# Fitting a helical minibinder to a surface of loops

How can a pair of helices grip a site made largely of loops, where greasy side chains sit among acidic groups and exposed backbone? That was the problem posed by the target, an Activator of Hsp90 ATPase homologue 1/2-like C-terminal domain-containing protein from Bacteroidota. All structures and binding effects described here were computed, not measured.

Target sequence: MFEKMSNQDFTLTLLVDRSPSEVFRVIKNVPGWWSGMHGEEFEGKWDNVNDEFSFTAAGGAHYNRQKLVELVPGKKIIWLVTESELSYIVDTDEWVGTQICFELFEEDNGTKIVFTHKGLTPEVECYGSCSVSWTDYLQQRLLKALSSN

Starting minibinder, 66 residues: GLSPSEVFEPFFIAAQKLKEKYYETKKKILEAGGEDAEEKIKELKKEHAEAVNETFRIIKEAGENQ

This is the structural model for those sequences.
């Protein structure tokens, strides 16, 4: 049934030469890294558990709203997607109920960042475009934000 | 960057066309009726998602070869 496509959530691992506390602070500031590629606009807060923000990109082709549901300083940040509208697909709300997860692990010379979008699997409509978009944001924007101090 | 817009804009256009085709096919399944309509629509949704992802892959490969 799903042998052709794995059931694995999209995940990406980054290695950076910053401490976990520095990485945690940068990731928590969502507009600092989830921006600069598709005219993104943000509204809301990303400071405390239960804070909510909205994200709009690509002229409105992508809208979502997220709630910060787990915050473990220097170790873990999890957002729950509570609303989505990806206007270019049939299942416009397919992000709803999925989770945006960052896990941080201290290494000898920095931090290992494990990003997982729980629920973004190869069987959903946007997997191809969304996984490439995540990769672009993480490998270009997040890494750049971590270089800037 | 500049490169993402060169891939995503054509993809959004193609995805809209696939979305239209999905609804045209779904309408035909519903008009034909039958006890297996629900199963056919489930299979259509899976085939549609596969088509959307394959379309993105093709467009991305074409952009990388330019």
């Amino acid at each position: 049934m799903f042998e052709k496509m794995s059931n694995q959530d999209f995940t990406l691992t980054l290695l950076v030469d910053r401490s976990p506390s520095e990485v945690f602070r940068v990731i928590k500031n969502v507009p600092g890294w989830w921006s600069g590629m598709h005219g993104e606009e943000f509204e809301g807060k990303w400071d405390n558990v239960n804070d909510e923000f909205s994200f709009t990109a690509a002229g409105g082709a992508h809208y979502n709203r997220q709630k910060l549901v787990e915050l473990v300083p220097g170790k873990k940040i999890i957002w729950l997607v509570t609303e989505s509208e990806l206007s270019y697909i049939v299942d416009t709300d397919e992000w709803v109920g999925t989770q945006i997860c960052f896990e941080l692990f201290e290494e000898d010379n920095g931090t290992k960042i494990v990003f997982t979008h729980k629920g973004l699997t190869p069987e959903v409509e946007c997997y191809g475009s969304c996984s490439v978009s995540w990769t672009d944001y993480l490998q270009q924007r997040l890494l750049k934000a971590l270089s800037s101090n | 960057g500049l490169s993402p817009s060169e891939v995503f804009e054509p993809f959004f256009i193609a995805a809209q066309k696939l979305k239209e085709k999905y609804y045209e096919t779904k309408k035909k399944i519903l008009e034909a009726g039958g006890e297996d309509a629900e199963e056919k629509i489930k299979e259509l949704k899976k085939e549609h998602a596969e088509a959307v992802n394959e379309t993105f892959r093709i467009i991305k490969e074409a952009g990388e070869n330019q």

The binder's first helix lay along the target's Ser87 to Val90 loop and reached its His38. The second faced the target's Val124 to Val132 stretch. Each trial began from the best design so far, and changes were carried forward only if they improved predicted binding.

## 1. Leucine in place of Phe8

Leucine in place of Phe8, on the first helix, was predicted to be detrimental relative to the starting design. The ring had touched target His38, Ser129 and Ser133, whereas leucine reached only His38. It was probably too small to span the patch.

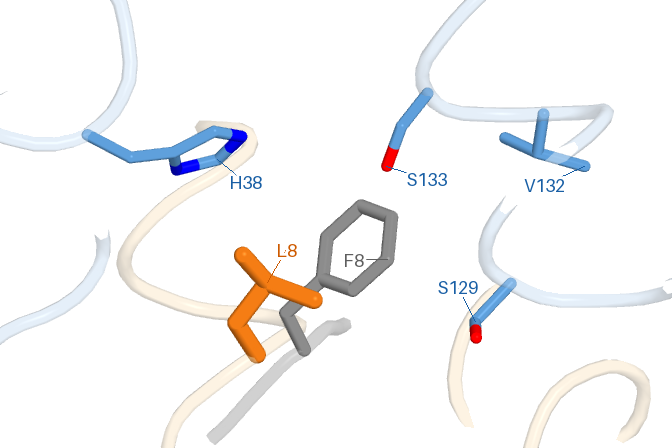
Leucine (orange) in place of Phe8 (gray), with target His38, Ser129, Val132 and Ser133 in blue. In every panel, a dashed line is a polar contact in that particular model; the text goes by what most predictions agree on, which may be fewer bonds.

## 2. Asparagine in place of Phe11

Asparagine in place of Phe11 yielded a far looser predicted binder. This first-helix ring had rested against target Tyr88 and Ser129, and the variant could not be placed reliably. A short amide presumably could not bridge the target's loop and helix in the same way.

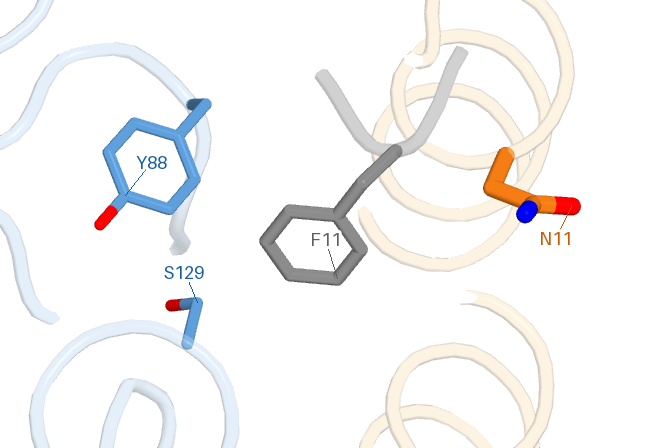
Asparagine in place of Phe11, overlaid on the earlier pose, with target Tyr88 and Ser129.

## 3. Leucine in place of Tyr23, phenylalanine in place of Val52

This variant was expected to bind more weakly than the best design so far. Leucine lost the tyrosine's contact with target Val90. On the second helix, valine had only grazed target Glu125, while phenylalanine packed against Glu125, Tyr88 and Ile89. However, binder Ala49 left Glu125, and binder Asn53 lost hydrogen bonds to the target backbone at Val124 and Gly128. The added bulk may have pushed these neighbours away.

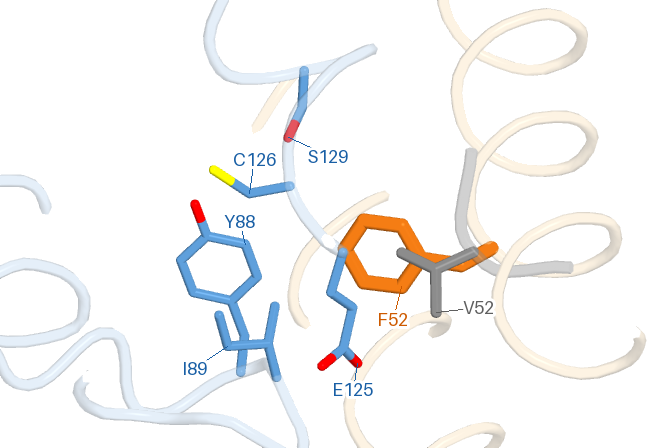
Phenylalanine in place of Val52, with target Tyr88, Ile89 and Glu125.

## 4. Glutamine in place of Tyr22, arginine in place of Val52

These changes were predicted to be highly detrimental, and no dependable complex emerged. Binder Tyr22 had covered target Val90, a job less suited to polar glutamine. Arginine might have paired with target Glu125, but may have been too large for valine's space. Either change could have been responsible.

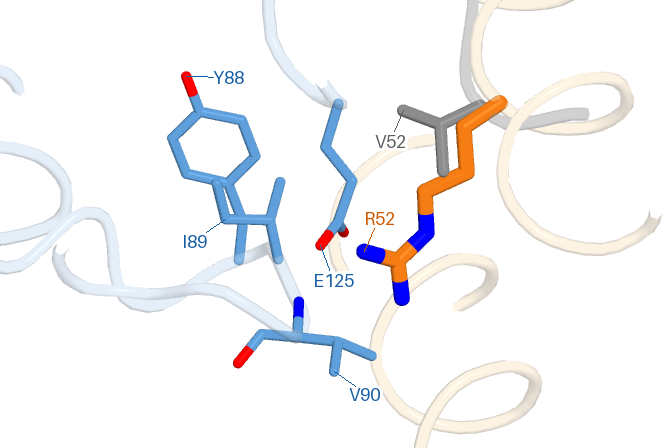
Arginine in place of Val52, overlaid on the earlier pose, with target Tyr88, Ile89, Val90 and Glu125.

## 5. Valine in place of Tyr23

Valine in place of Tyr23 gave a looser binder in the model. Tyrosine had extended from the first helix to target Val90, but valine made no lasting contact. A greasy side chain apparently needed reach as well.

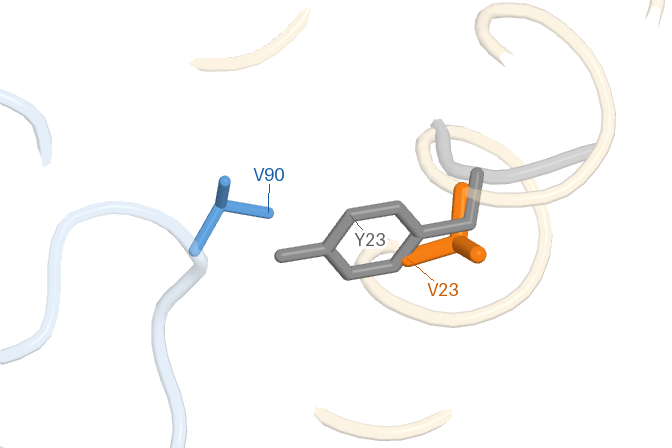
Valine in place of Tyr23, with target Val90.

## 6. Methionine in place of Asn53

The methionine variant was expected to bind far more weakly, and its position on the target was uncertain. From the second helix, asparagine had hydrogen-bonded to the backbone of target Val124, Tyr127 and Gly128. Methionine has no amide to make those bonds, which likely explains the loss.

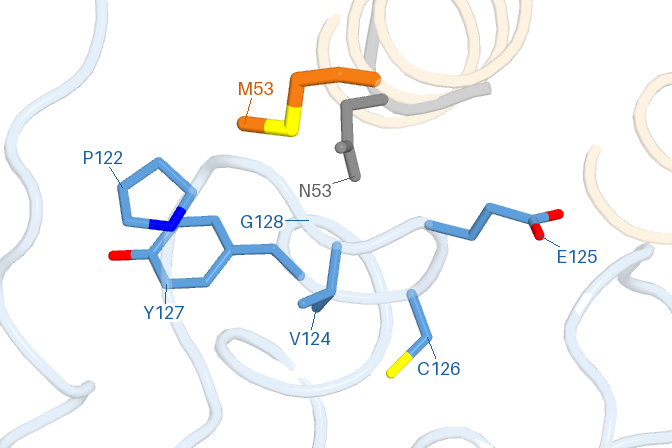
Methionine in place of Asn53, overlaid on the earlier pose, with target Val124, Tyr127 and Gly128.

## 7. Lysine in place of Pro4, leucine in place of Phe56

This pair was computed to be very harmful to binding, leaving no convincing bound arrangement. Proline had merely brushed target Met37, His38 and Asp136, while phenylalanine had lain across target Gly128, Ser129 and Val132. Glycine leaves room for a flat ring, so losing that ring was a plausible cause, though it was not tested alone.

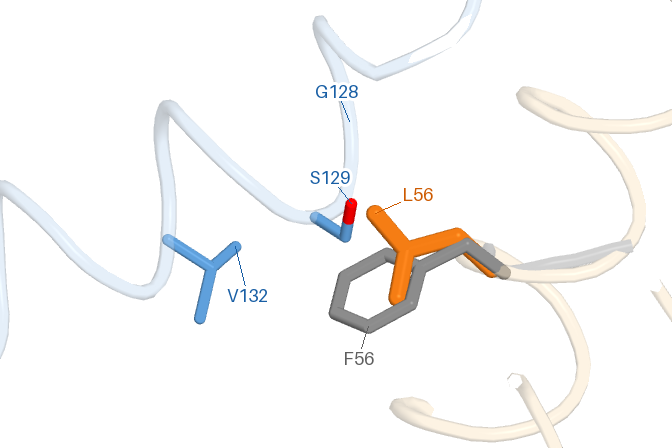
Leucine in place of Phe56, overlaid on the earlier pose, with target Gly128, Ser129 and Val132.

## 8. Tryptophan in place of Phe12, leucine in place of Lys19

These first-helix changes yielded a much looser predicted binder with no trustworthy placement. Phenylalanine had fitted against target Ala58, Ala61 and Tyr88, where tryptophan may have been crowded. Lysine had touched target Ile89 and Val90 and hydrogen-bonded to the backbone of Ser87 and Ile89, bonds that leucine's side chain cannot form.

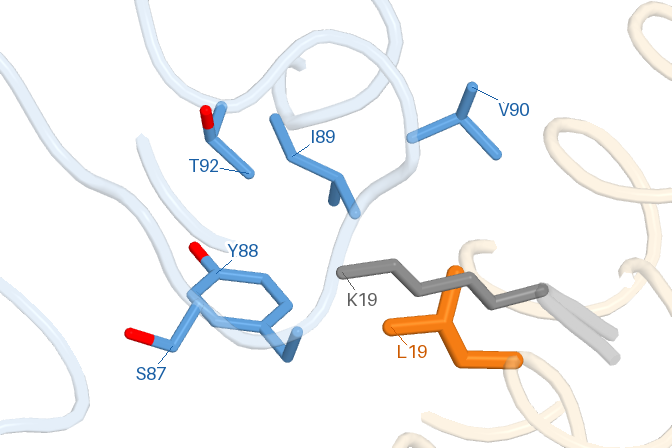
Leucine in place of Lys19, with target Ser87, Ile89 and Val90.

## 9. Methionine in place of Phe11

With methionine in place of Phe11, much weaker binding was expected, and the complex was poorly defined. Methionine kept the position hydrophobic, so the original packing against target Tyr88 and Ser129 probably depended on the ring's shape too.

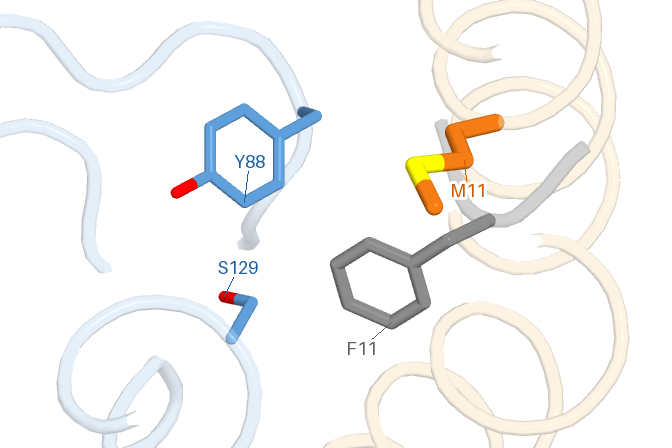
Methionine in place of Phe11, with target Tyr88 and Ser129.

## 10. Isoleucine in place of Phe12, asparagine in place of Lys60

Together, these changes were predicted to be highly beneficial, and both were carried forward. Isoleucine kept the contact with target Tyr88 but gave up Ala58 and Ala61, while binder Phe8 gained Ala58 and Tyr88. On the second helix, asparagine only skimmed target Val132, against which lysine had packed. A smaller residue at position 12 may have let Phe8 settle in, but neither change could be credited alone.

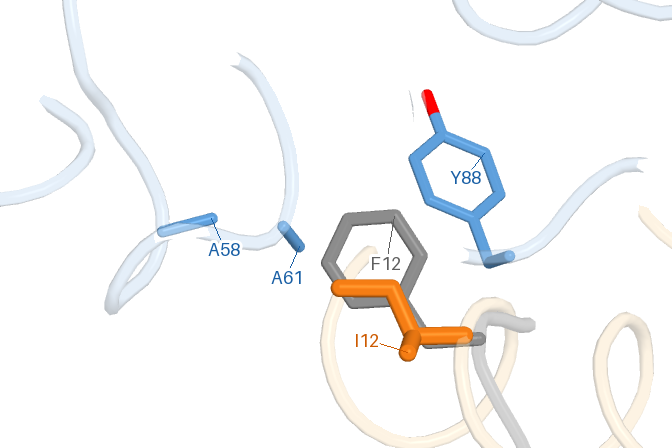
Isoleucine in place of Phe12, with target Ala58, Ala61 and Tyr88.

## 11. Serine in place of Ala15, glutamine in place of Asn53

This variant was expected to bind far more weakly than the new best design. Serine still touched target Tyr88, but glutamine traded hydrogen bonds to the target's Val124 and Gly128 backbone for packing against Ser129. The binder shifted, and its Phe8 and Ile12 came away from Tyr88. The longer amide may have overshot its partners.

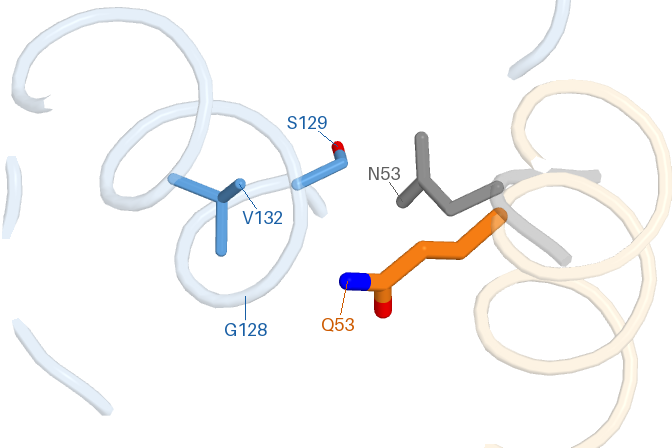
Glutamine in place of Asn53, with the old binder overlaid on the new pose beside target Gly128, Ser129 and Val132.

## 12. Tryptophan in place of Pro4, arginine in place of Lys45

The pair was predicted to be detrimental. Position 4 moved from target Asp136 to Ala58. Lysine had hardly met target Asp91, whereas arginine formed salt bridges with Asp91, Glu94 and Glu125. Yet binder Phe8 lost target Ala58 and Tyr88, perhaps displaced by tryptophan, and the new charge pairs apparently did not compensate.

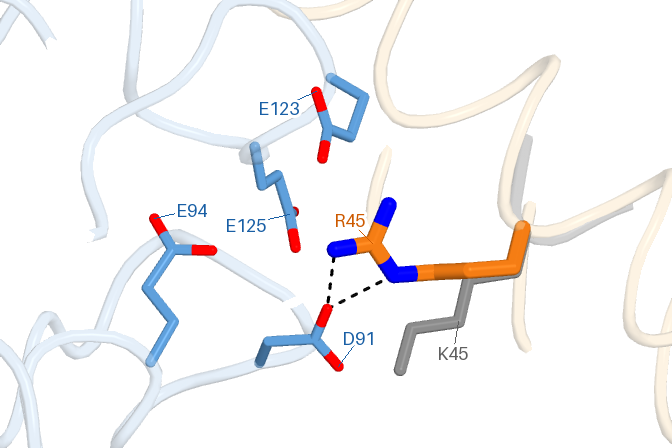
Arginine in place of Lys45, with target Asp91, Glu94 and Glu125.

## 13. Leucine in place of Tyr23

Applied alone, leucine in place of Tyr23 yielded a looser predicted binder. Like valine, it failed to hold target Val90, again suggesting that the ring's reach mattered.

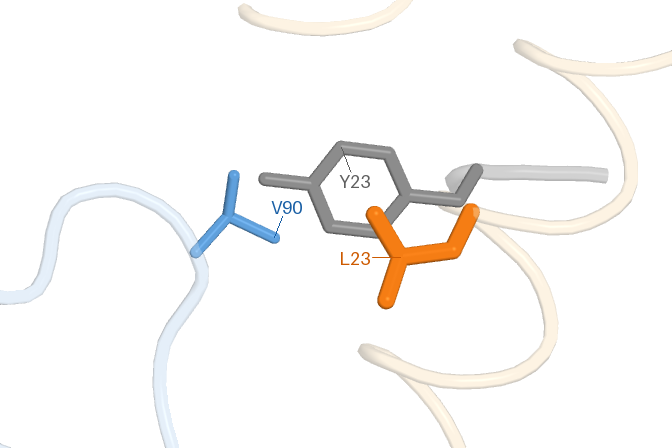
Leucine in place of Tyr23, with target Val90.

## 14. Histidine in place of Phe11

The histidine variant was expected to bind much more weakly. Position 11 kept target Ser129 but lost Tyr88, and binder Phe8, Tyr23 and His48 lost packing too. A smaller, more polar ring seemed a poor substitute for phenylalanine.

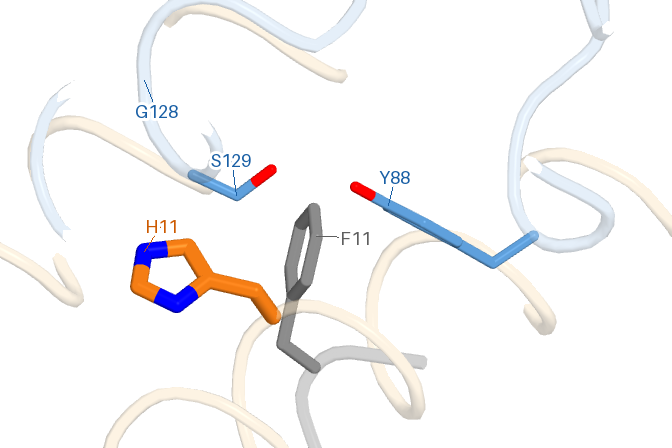
Histidine in place of Phe11, with target Tyr88, Gly128 and Ser129.

## 15. Tyrosine in place of Phe11, leucine in place of Phe56

These changes were modelled as strongly detrimental, with no reliable bound structure. Tyrosine may have forced a hydroxyl into the packing near target Tyr88 and Ser129, while leucine removed the ring over Gly128, Ser129 and Val132. Their effects could not be separated.

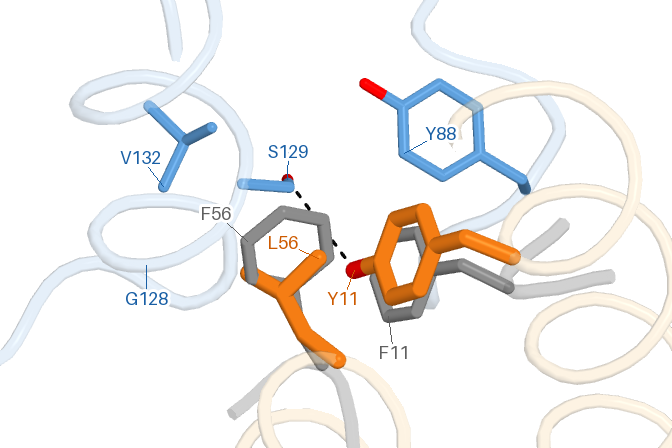
Tyrosine in place of Phe11 and leucine in place of Phe56, with target Tyr88, Gly128, Ser129 and Val132.

## 16. Methionine in place of both Gln16 and Phe56

The two methionines yielded a far looser computed binder. Position 16 went from grazing target Ser87 and Tyr88 to packing against Tyr88, and position 56 retained Gly128, Ser129 and Val132. Binder Ala49 lost target Glu125, but the contacts did not explain so large a drop.

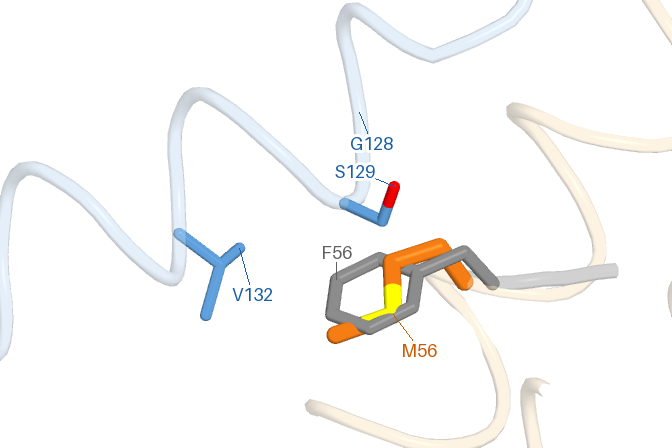
Methionine in place of Phe56, with target Gly128, Ser129 and Val132.

## 17. Isoleucine in place of Pro10

The isoleucine variant was expected to bind more tightly than the best design so far, and it was kept. Neither residue made sustained contact with the target. Binder Asn53 regained a hydrogen bond to the backbone of target Tyr127, while binder Val52 lost contact with target Glu125. Proline interrupts helical hydrogen bonding, so replacing it may have steadied the first helix.

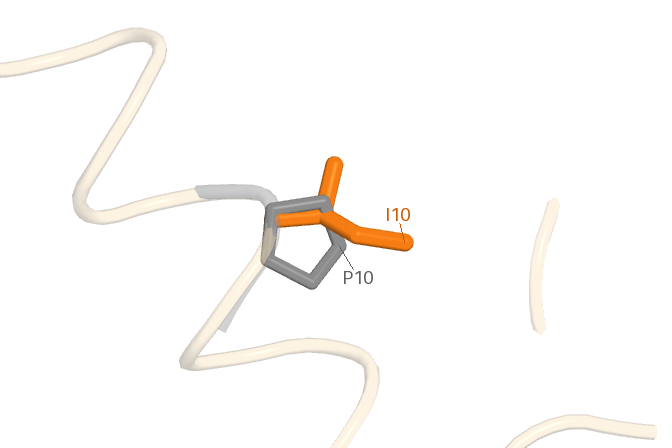
Isoleucine in place of Pro10, with no target residue near enough to draw.

## The resulting design

The best design overall combined Ile10, Ile12 and Asn60. It had a confidently modelled interface and was predicted to bind far better than the start.

Final sequence: GLSPSEVFEIFIIAAQKLKEKYYETKKKILEAGGEDAEEKIKELKKEHAEAVNETFRIINEAGENQ

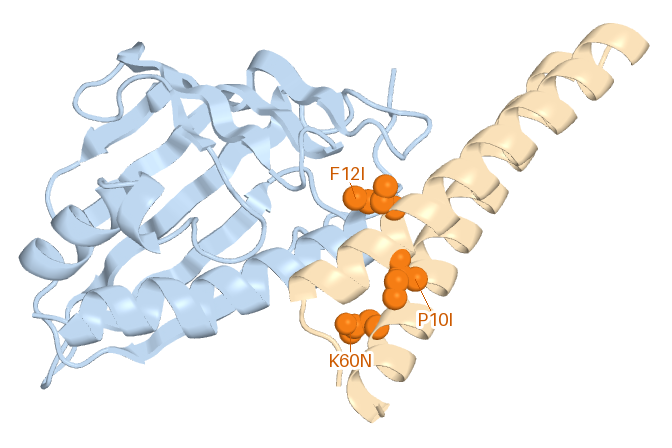
The final complex, with the target pale blue, the binder pale orange and the changed side chains as orange spheres.

## What this target wants

The predictions favored a hydrophobic cluster around target Tyr88, built from binder Phe8, Phe11, Ile12 and Ala15. Phenylalanine outperformed every alternative tried at position 11. They also favored keeping binder Tyr22 and Tyr23 against target Val90, and binder Phe56 over target Gly128, although positions 22 and 56 were only changed alongside others.

The favored polar contacts ran from binder Lys19 and Asn53 to the target backbone, and from binder His48, which was never varied, to target Glu125. Away from the interface, isoleucine was preferred to proline at binder position 10.

The predictions argued against shrinking the rings at binder positions 8, 11, 23 and 56, or replacing the short amide at 53. Variants with more bulk at 12 or 52, or with extra salt bridges, also fared worse, though each carried a second change.